Side-chain changes in an antibody Fv against PRTRC system protein C

Target, from Neisseriales: MAIKTIVLKRTFKYGSINLPDPGSNLSIEQVLDTYAAAYPELITAVVEGPVEKGGVLVYEFRKAVGTKG

Starting Fv: VH: QVQLQESGPGLVKPSETLSLTCTVSGGEDYVEKFSWIRQPPGKGLEWIGYIFPDVLTKYNPSLKSRVTISVDTAKNQFSLNLNSVTAADTAVYYCARSEYEYDDDEDDHRTSEVWGQGTPVTVSS VL: DIVMTQSPLSLPVTPGEPASMSCRSSQSHDDRFGEDYVDWYLQKPGQSPQLLIYLTDKRHSGVSDRFSGSGSGTNFTLKISRVEAEDVGVYYCMQGYGNTETFGPGTKVDIK

Predicted starting complex, target first:
Amino acid sequence: MAIKTIVLKRTFKYGSINLPDPGSNLSIEQVLDTYAAAYPELITAVVEGPVEKGGVLVYEFRKAVGTKG
Amino acid sequence: QVQLQESGPGLVKPSETLSLTCTVSGGEDYVEKFSWIRQPPGKGLEWIGYIFPDVLTKYNPSLKSRVTISVDTAKNQFSLNLNSVTAADTAVYYCARSEYEYDDDEDDHRTSEVWGQGTPVTVSS
Amino acid sequence: DIVMTQSPLSLPVTPGEPASMSCRSSQSHDDRFGEDYVDWYLQKPGQSPQLLIYLTDKRHSGVSDRFSGSGSGTNFTLKISRVEAEDVGVYYCMQGYGNTETFGPGTKVDIK
């Protein structure tokens, strides 16, 4: 068996803070909700990415600051 | 031990589609990335695109309108289609496979990469 | 679009002596999606490219500890502590930017 489908590792960034993946089975929305307990401003955050880096998917959470494209 | 073998026609007429296949043998249960790269005669390397099967596919913007990369897991193959070729598409075409072995620390995951031997393709009338 | 440059483009070397080459990218992404990095490849005459260094400074399996990588931002360096005859070939750096991968033009290493 040479080719298989395996889920990529995910990481999340909030500013300079690296947020570990709380569970690989969680949707991005569920990850955001999980971290909103520690960072309440993330309730309405914008999710950017993913960017693939060395086999890892990196997502950025940004505070909503109004309408930006 | 992972081995890759490119296959396909060595001569393609202008305006036709270049179709190449890479057959993969061996390998581990790691996250896999499959890439196509080309090298025109006497020139450097040019990335064509990559695929993480069922996850993510990305293409060189200069080729994106003409290129498709796909995977056939039943045959252990991934393929390149490049439409509407010209003489500028003459090159040696390489396939490559990258593996990513994760550990609990994001910064310490290990990368392993193997390339095929390359297959020359000439676009000529 | 990222432009990758490499310096020097041609590097004559003497076996037993150290060698160094550089790679520069036109843009940096350090702040949003992690630190910038490059991978380094060697293409020996008549062979396929092979990975030497990934994530700037990590040696690929089986690569001699004579090879080391360093750098950050837009400037990256590959060093060979003691050049051997089998090190002849073209060295390419490569960087991903916005899910696009770009190779530099290469540094050709030859014995003097």
């Amino acid at each position: 068996m040479a080719i298989k489908t395996i889920v990529l590792k995910r990481t999340f960034k909030y500013g300079s803070i690296n947020l570990p993946d709380p569970g690989s089975n969680l949707s991005i929305e569920q990850v955001l909700d999980t971290y909103a307990a520690a960072y309440p401003e993330l309730i309405t955050a914008v999710v950017e990415g993913p960017v693939e880096k060395g086999g890892v998917l990196v997502y950025e959470f940004r505070k909503a600051v109004g309408t930006k494209g | 031990q992972v081995q890759l073998q490119e296959s396909g026609p060595g001569l393609v007429k202008p305006s036709e589609t270049l179709s190449l296949t890479c057959t993969v043998s061996g390998g581990e249960d790691y996250v896999e990335k499959f890439s196509w790269i080309r090298q025109p005669p006497g020139k450097g390397l040019e990335w064509i695109g990559y695929i993480f099967p069922d996850v993510l596919t990305k293409y060189n913007p200069s080729l994106k309108s003409r290129v498709t990369i796909s995977v056939d897991t039943a045959k252990n193959q991934f393929s390149l289609n490049l439409n509407s070729v010209t003489a500028a598409d003459t090159a040696v075409y390489y396939c490559a496979r990258s593996e990513y072995e994760y550990d609990d620390d994001e910064d310490d995951h290990r990368t392993s990469e193997v390339w095929g031997q390359g297959t020359p393709v000439t676009v000529s009338s | 679009d990222i432009v990758m440059t490499q310096s020097p483009l041609s590097l004559p070397v003497t076996p037993g002596e150290p060698a160094s080459m550089s790679c520069r990218s036109s843009q940096s992404h350090d702040d949003r999606f992690g630190e910038d990095y490059v991978d380094w490849y060697l293409q020996k005459p008549g062979q396929s490219p092979q990975l030497l260094i990934y994530l700037t400074d990590k040696r690929h399996s089986g690569v001699s500890d004579r090879f080391s990588g360093s750098g950050s931002g837009t400037n990256f360096t590959l060093k060979i502590s003691r050049v051997e005859a089998e090190d002849v070939g073209v060295y390419y750096c490569m960087q991903g930017y916005g899910n696009t991968e770009t190779f530099g033009p290469g540094t050709k290493v030859d014995i003097k």

In the starting model, the heavy chain covered target Ala2 to Lys9, the light chain reached Glu48 and Glu60, and both met the stretch from Glu52 to Gly55. Numbering runs sequentially along each chain. All structures and binding effects here are computational predictions, not laboratory measurements. Each candidate was compared with the reference, the best design up to that point.

1. Changing heavy-chain lysine 33 to glutamate and tyrosine 100 to arginine decreased predicted affinity. Lys33 had grazed target Glu52, and Tyr100 had rested on target Gly54 and Gly55. Charge repulsion or loss of the ring may have mattered, but the candidate could not be placed reliably.

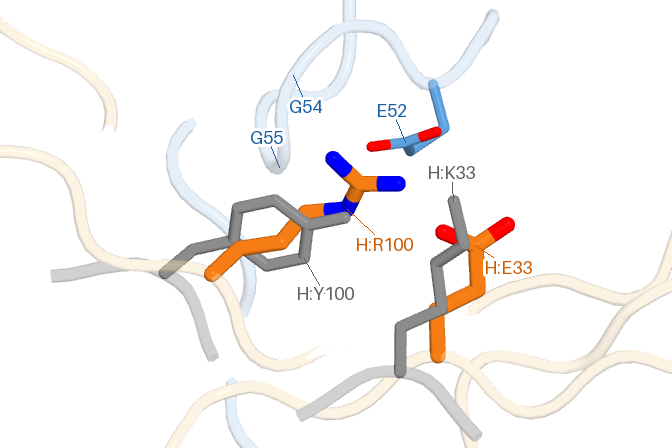
Heavy-chain tyrosine 100 to arginine and lysine 33 to glutamate near target Glu52, Gly54 and Gly55, with old side chains gray, new ones orange and target residues blue. These views use one predicted model apiece and draw its polar contacts as dashes; only those that persist from model to model count as bonds in the text.

2. The candidate with heavy-chain histidine 109 to tyrosine and light-chain phenylalanine 33 to leucine was predicted to lower affinity. Tyr109 lost histidine's hydrogen bond to the target Gly54 backbone. The smaller Leu33 kept target Val51 and Val58 but no longer reached Glu48, Gly49 or Glu60.

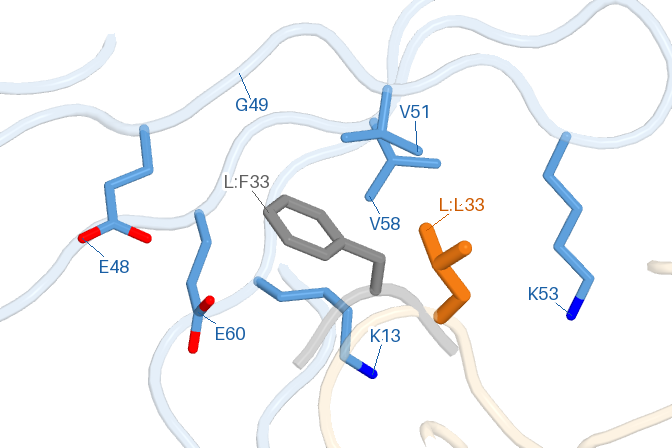
Light-chain phenylalanine 33 to leucine near target Val51, Val58 and Glu60.

3. With heavy-chain tyrosine 100 to glutamine and light-chain arginine 32 to glutamate, modelled binding was much weaker. Arg32 had formed a salt bridge with target Glu60, which a glutamate would probably repel. No dependable pose emerged to check this.

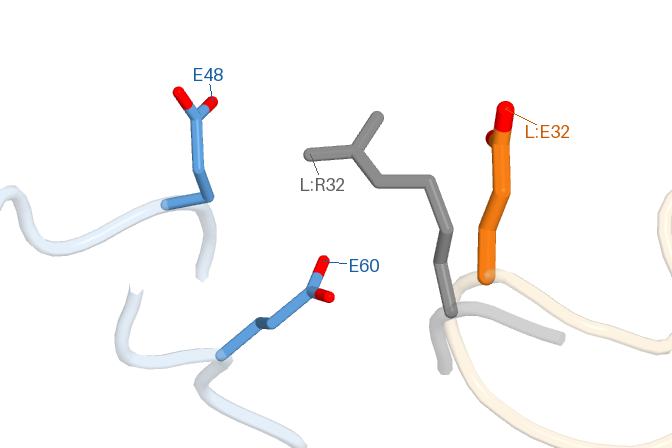
Light-chain arginine 32 to glutamate near target Glu48 and Glu60.

4. Predictions for heavy-chain phenylalanine 34 to leucine with light-chain glycine 34 to alanine suggested better binding. Leu34 still packed against target Ile3, while alanine's methyl group met target Lys53, which glycine had only brushed. New backbone hydrogen bonds also reached target Lys13 and Glu60. Either change could have been responsible, and both entered the reference.

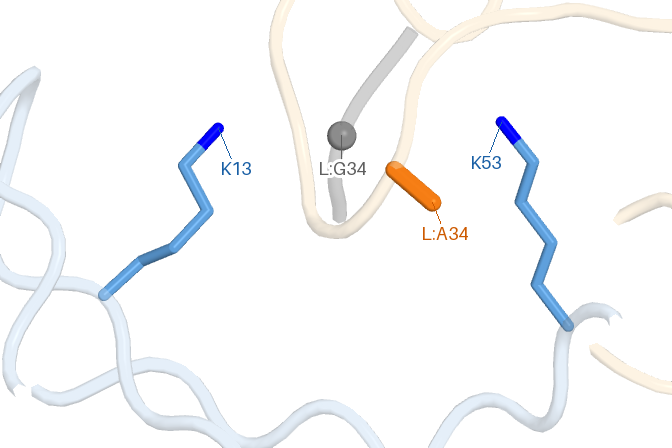
Light-chain glycine 34 to alanine near target Lys13 and Lys53.

5. Introducing heavy-chain glycine 26 to isoleucine and light-chain glutamate 35 to tryptophan reduced predicted affinity. Ile26 found no lasting contact, and Trp35 lost the backbone hydrogen bond to target Lys53. Heavy-chain Asp29 also lost its salt bridge to target Lys4, so the added bulk may have shifted the loops.

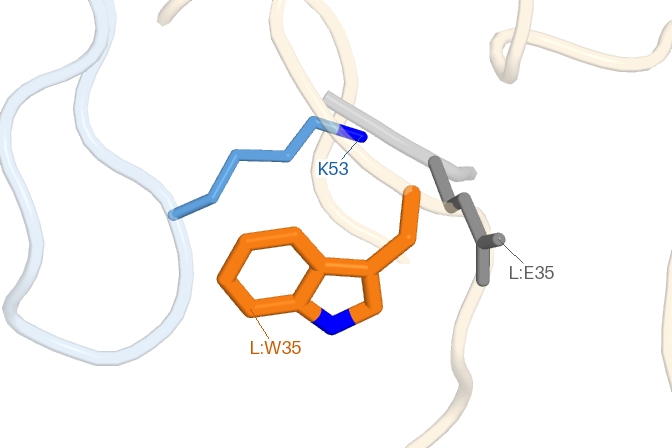
Light-chain glutamate 35 to tryptophan near target Lys53.

6. Heavy-chain phenylalanine 52 to glutamine with aspartate 103 to glutamate came out as strongly affinity-lowering in the prediction. The ring had spanned target Leu8, Glu52 and Gly55, whereas the polar glutamine touched only Leu8. Position 103 had little contact before or after, making the lost ring the likelier cause.

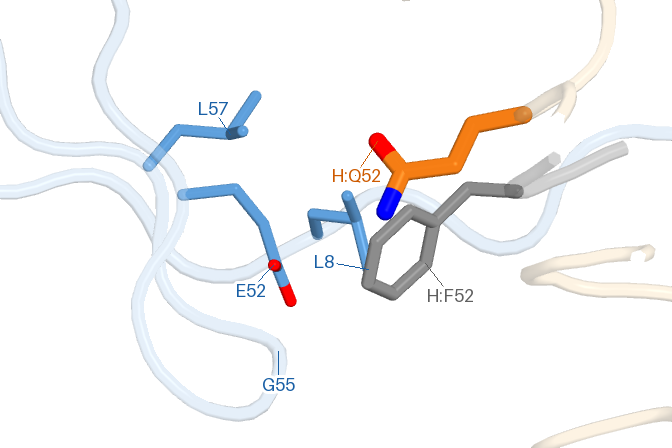
Heavy-chain phenylalanine 52 to glutamine near target Leu8, Glu52 and Gly55.

7. The candidate carrying light-chain phenylalanine 33 to tryptophan and leucine 55 to isoleucine was expected to bind less strongly than the reference. Despite its size, Trp33 lost target Glu48 and Gly49 and the backbone hydrogen bond to Glu60. Ile55 gave up leucine's packing on target Lys53. Shape seemed to matter beyond hydrophobicity.

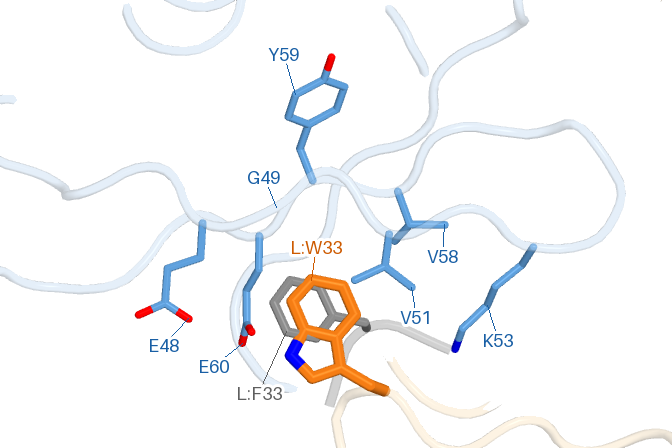
Light-chain phenylalanine 33 to tryptophan near target Glu48, Gly49 and Glu60.

8. Modelling light-chain glutamate 101 to arginine suggested better binding. Glutamate had sat near the like charge of target Glu52, while arginine made a salt bridge to it and a hydrogen bond to its backbone. Turning repulsion into attraction probably explained the gain, though heavy-chain Glu106 also paired with target Lys9. This lone change joined the reference.

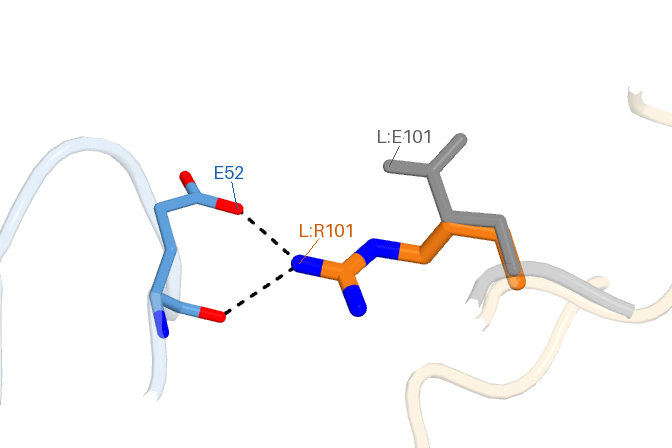
Light-chain glutamate 101 to arginine near target Glu52.

9. Changing heavy-chain phenylalanine 52 to tyrosine and light-chain tyrosine 37 to glutamate sharply decreased predicted affinity. Tyr52 kept its packing and added hydrogen bonds to target Glu52 and Gly55, and Glu37 gained a salt bridge to target Lys53. Heavy-chain Tyr50 and Glu106 lost their links to target Glu52 and Lys9, but the contacts hardly explained so large a drop.

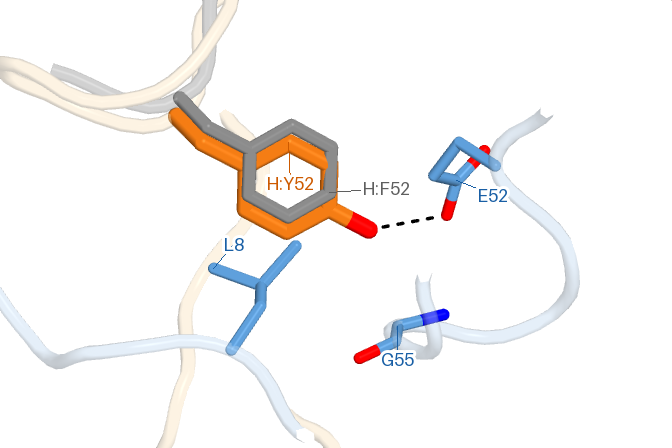
Heavy-chain phenylalanine 52 to tyrosine near target Leu8, Glu52 and Gly55.

10. Heavy-chain leucine 56 to glutamate with light-chain glycine 98 to histidine was predicted to be affinity-lowering. His98 gained packing on target Val51, but Glu56 barely reached target Glu52, against which leucine had packed. An acid was plausibly a poor neighbour for that glutamate.

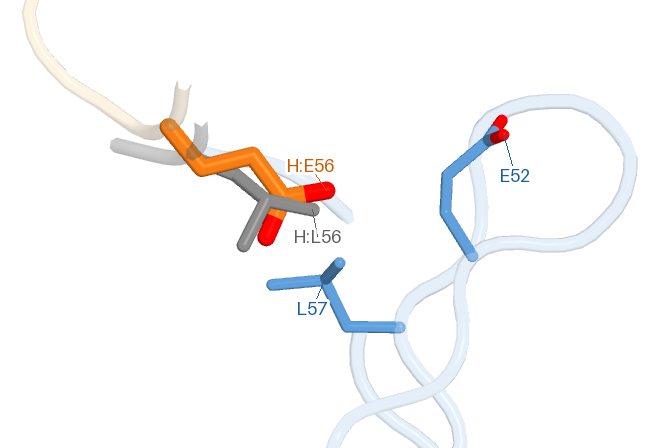
Heavy-chain leucine 56 to glutamate near target Glu52 and Leu57.

11. With heavy-chain tyrosine 100 to glycine and light-chain arginine 32 to isoleucine, computed binding fell far below the reference. Gly100 had no side chain to cover target Gly54 and Gly55, and the uncharged Ile32 forfeited salt bridges to target Glu48 and Glu60. Either loss could have been costly.

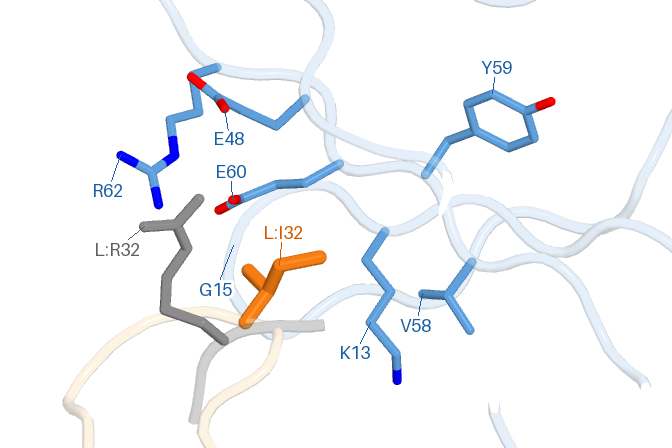
Light-chain arginine 32 to isoleucine near target Glu48, Glu60 and Arg62.

12. Predictions for light-chain tyrosine 37 to aspartate and asparagine 99 to tryptophan pointed to much poorer binding. Asp37 traded packing on target Lys53 for a salt bridge. Trp99 lay against target Gly49 and Val51 but lost asparagine's hydrogen bonds to the Pro50 and Glu52 backbone. The new contacts apparently did not compensate.

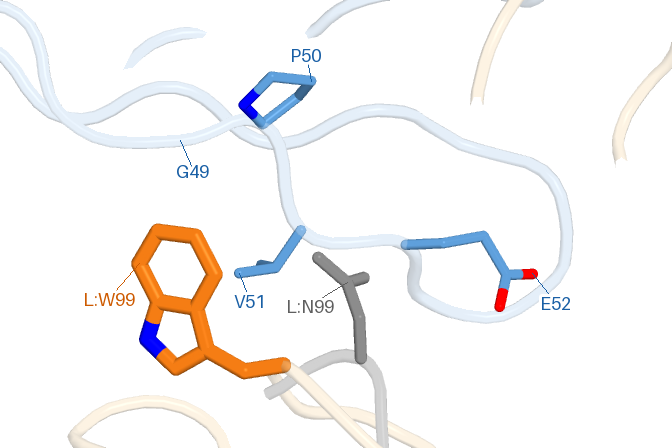
Light-chain asparagine 99 to tryptophan near target Gly49 through Glu52.

13. Introducing heavy-chain phenylalanine 52 to lysine and light-chain phenylalanine 33 to tyrosine greatly reduced predicted affinity. Lys52 paired with target Glu52 but abandoned Leu8 and Gly55, and heavy-chain Val31 came off target Ile6 and Leu8. Tyr33 kept most of its packing, so suspicion fell mainly on the lysine.

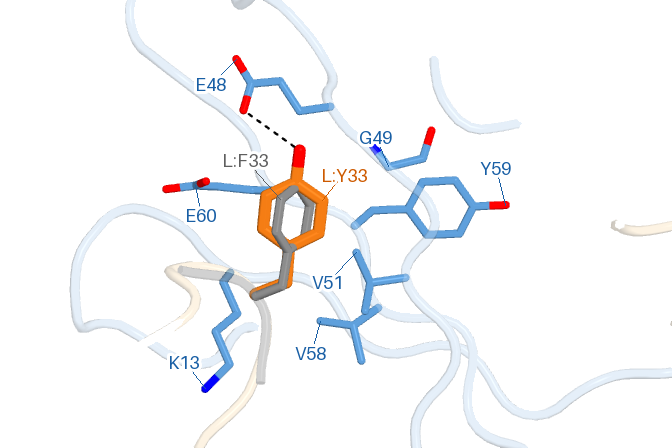
Light-chain phenylalanine 33 to tyrosine near target Gly49, Val51 and Val58.

14. Heavy-chain tyrosine 102 to histidine with light-chain phenylalanine 33 to isoleucine was modelled as affinity-lowering. The shorter His102 bonded to the target Gly54 backbone instead of those of Lys9 and Gly55, and stopped packing on Leu8 and Lys9. Ile33 kept most contacts but lost target Gly49 and the hydrogen bond to Glu60.

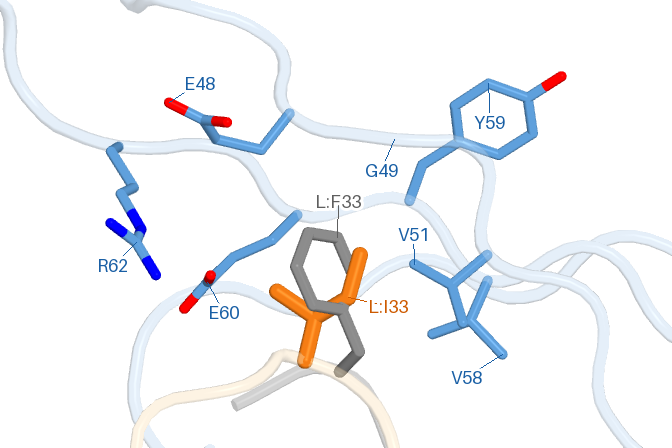
Light-chain phenylalanine 33 to isoleucine near target Gly49, Val51 and Glu60.

15. The candidate with heavy-chain glutamate 32 to glutamine and glutamate 106 to aspartate was expected to bind more strongly than the reference. Glu32 had only skimmed target Ile3, while the neutral Gln32 packed against it and hydrogen-bonded to the Lys4 backbone. That may have outweighed the shorter Asp106 losing the salt bridge to target Lys9. Both changes were carried forward.

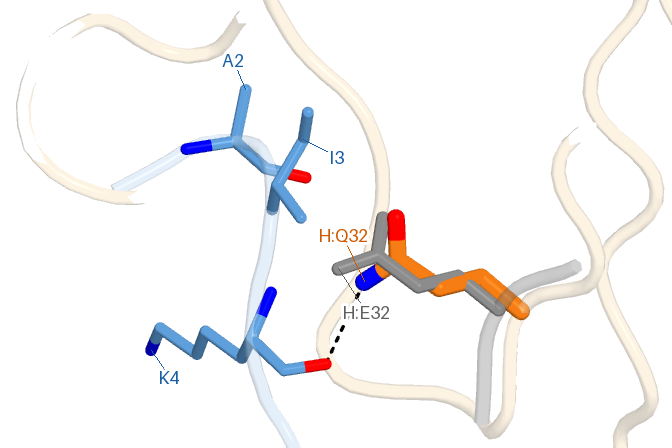
Heavy-chain glutamate 32 to glutamine near target Ala2, Ile3 and Lys4.

16. Modelling heavy-chain lysine 33 to arginine with light-chain phenylalanine 33 to asparagine suggested poorer binding. Arginine preserved lysine's salt bridge to target Glu52. The small, polar asparagine lost nearly all the ring's contacts, and neighbouring Arg32 let go of target Glu60, which pointed to the light-chain change.

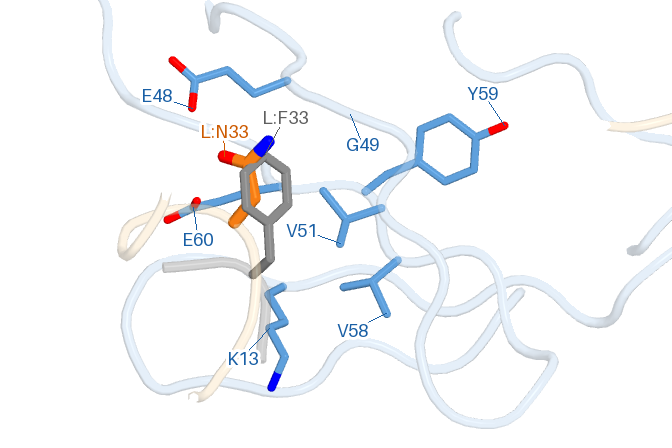
Light-chain phenylalanine 33 to asparagine near target Val51, Val58 and Glu60.

17. Changing heavy-chain proline 53 to histidine and leucine 56 to tyrosine decreased predicted affinity. Both gained packing, His53 on target Ile6 and Leu8, and Tyr56 on target Pro50 and Leu57. However, heavy-chain Val24 and Gln32 lost target Ile3, and Gln32 lost its bond to Lys4, perhaps because the larger rings displaced that segment.

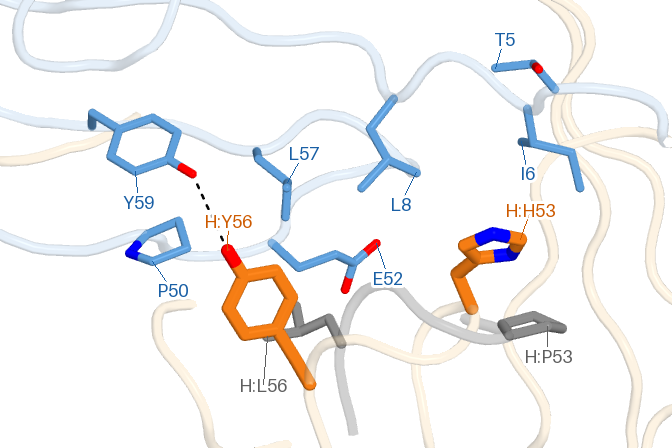
Heavy-chain leucine 56 to tyrosine and proline 53 to histidine near target Ile6, Leu8, Pro50 and Leu57.

18. Light-chain arginine 32 to phenylalanine with glycine 98 to isoleucine was predicted to lower affinity. Phe32 packed on target Glu48, Gly49 and Val51, but the salt bridges to Glu48 and Glu60 were gone. Ile98 barely reached target Val51, so the missing charge seemed the likelier cost.

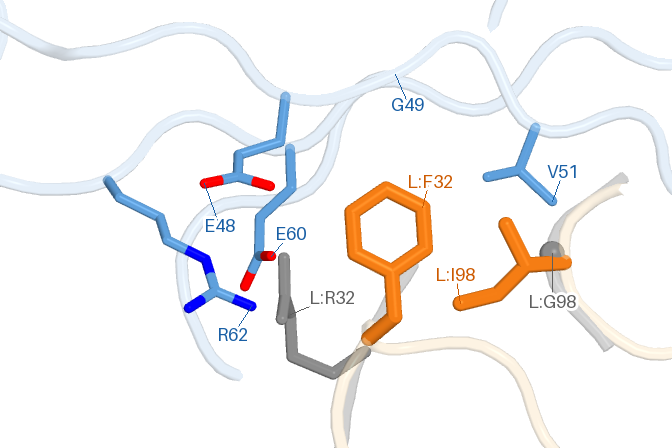
Light-chain arginine 32 to phenylalanine and glycine 98 to isoleucine near target Glu48, Val51 and Glu60.

The best design was candidate 15, which included the changes from candidates 4 and 8. It was predicted to bind far better than the start, with moderate confidence in its interface.

Final Fv: VH: QVQLQESGPGLVKPSETLSLTCTVSGGEDYVQKLSWIRQPPGKGLEWIGYIFPDVLTKYNPSLKSRVTISVDTAKNQFSLNLNSVTAADTAVYYCARSEYEYDDDDDDHRTSEVWGQGTPVTVSS VL: DIVMTQSPLSLPVTPGEPASMSCRSSQSHDDRFAEDYVDWYLQKPGQSPQLLIYLTDKRHSGVSDRFSGSGSGTNFTLKISRVEAEDVGVYYCMQGYGNTRTFGPGTKVDIK

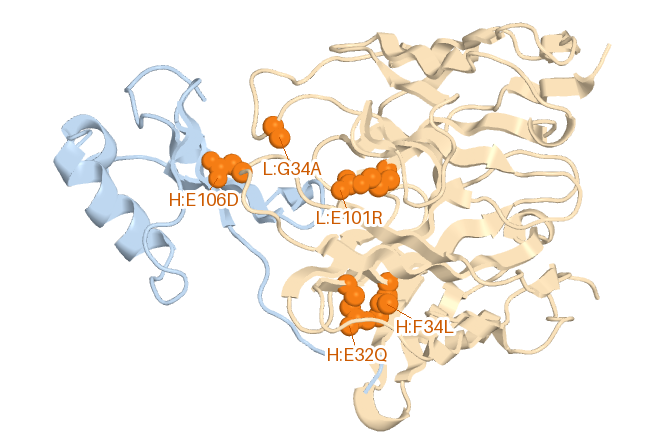
The final complex, with the target pale blue, the binder pale orange and side chains that differ from the start as orange spheres.

The predictions favored positive charge facing the target's glutamates: light-chain Arg101 at Glu52, the only change tested alone, and light-chain Arg32 at Glu48 and Glu60. They also favored keeping aromatic cover, with light-chain Phe33 over target Val51 and Val58, heavy-chain Phe52 over Leu8 and Gly55, and heavy-chain Tyr100 and Tyr102 along Gly54 and Gly55.

Heavy-chain Gln32 and Leu34 at target Ile3, and light-chain Ala34 at target Lys53, were modest changes that came in favored pairs. Light-chain Asn99 and heavy-chain His109 supplied hydrogen bonds to target backbone that seemed worth preserving. With the caution that every losing candidate carried two changes, the predictions argued against acids near target Glu52 or Glu60, against replacing those aromatic rings even for a new salt bridge, and against bulk that added contacts while disrupting existing ones.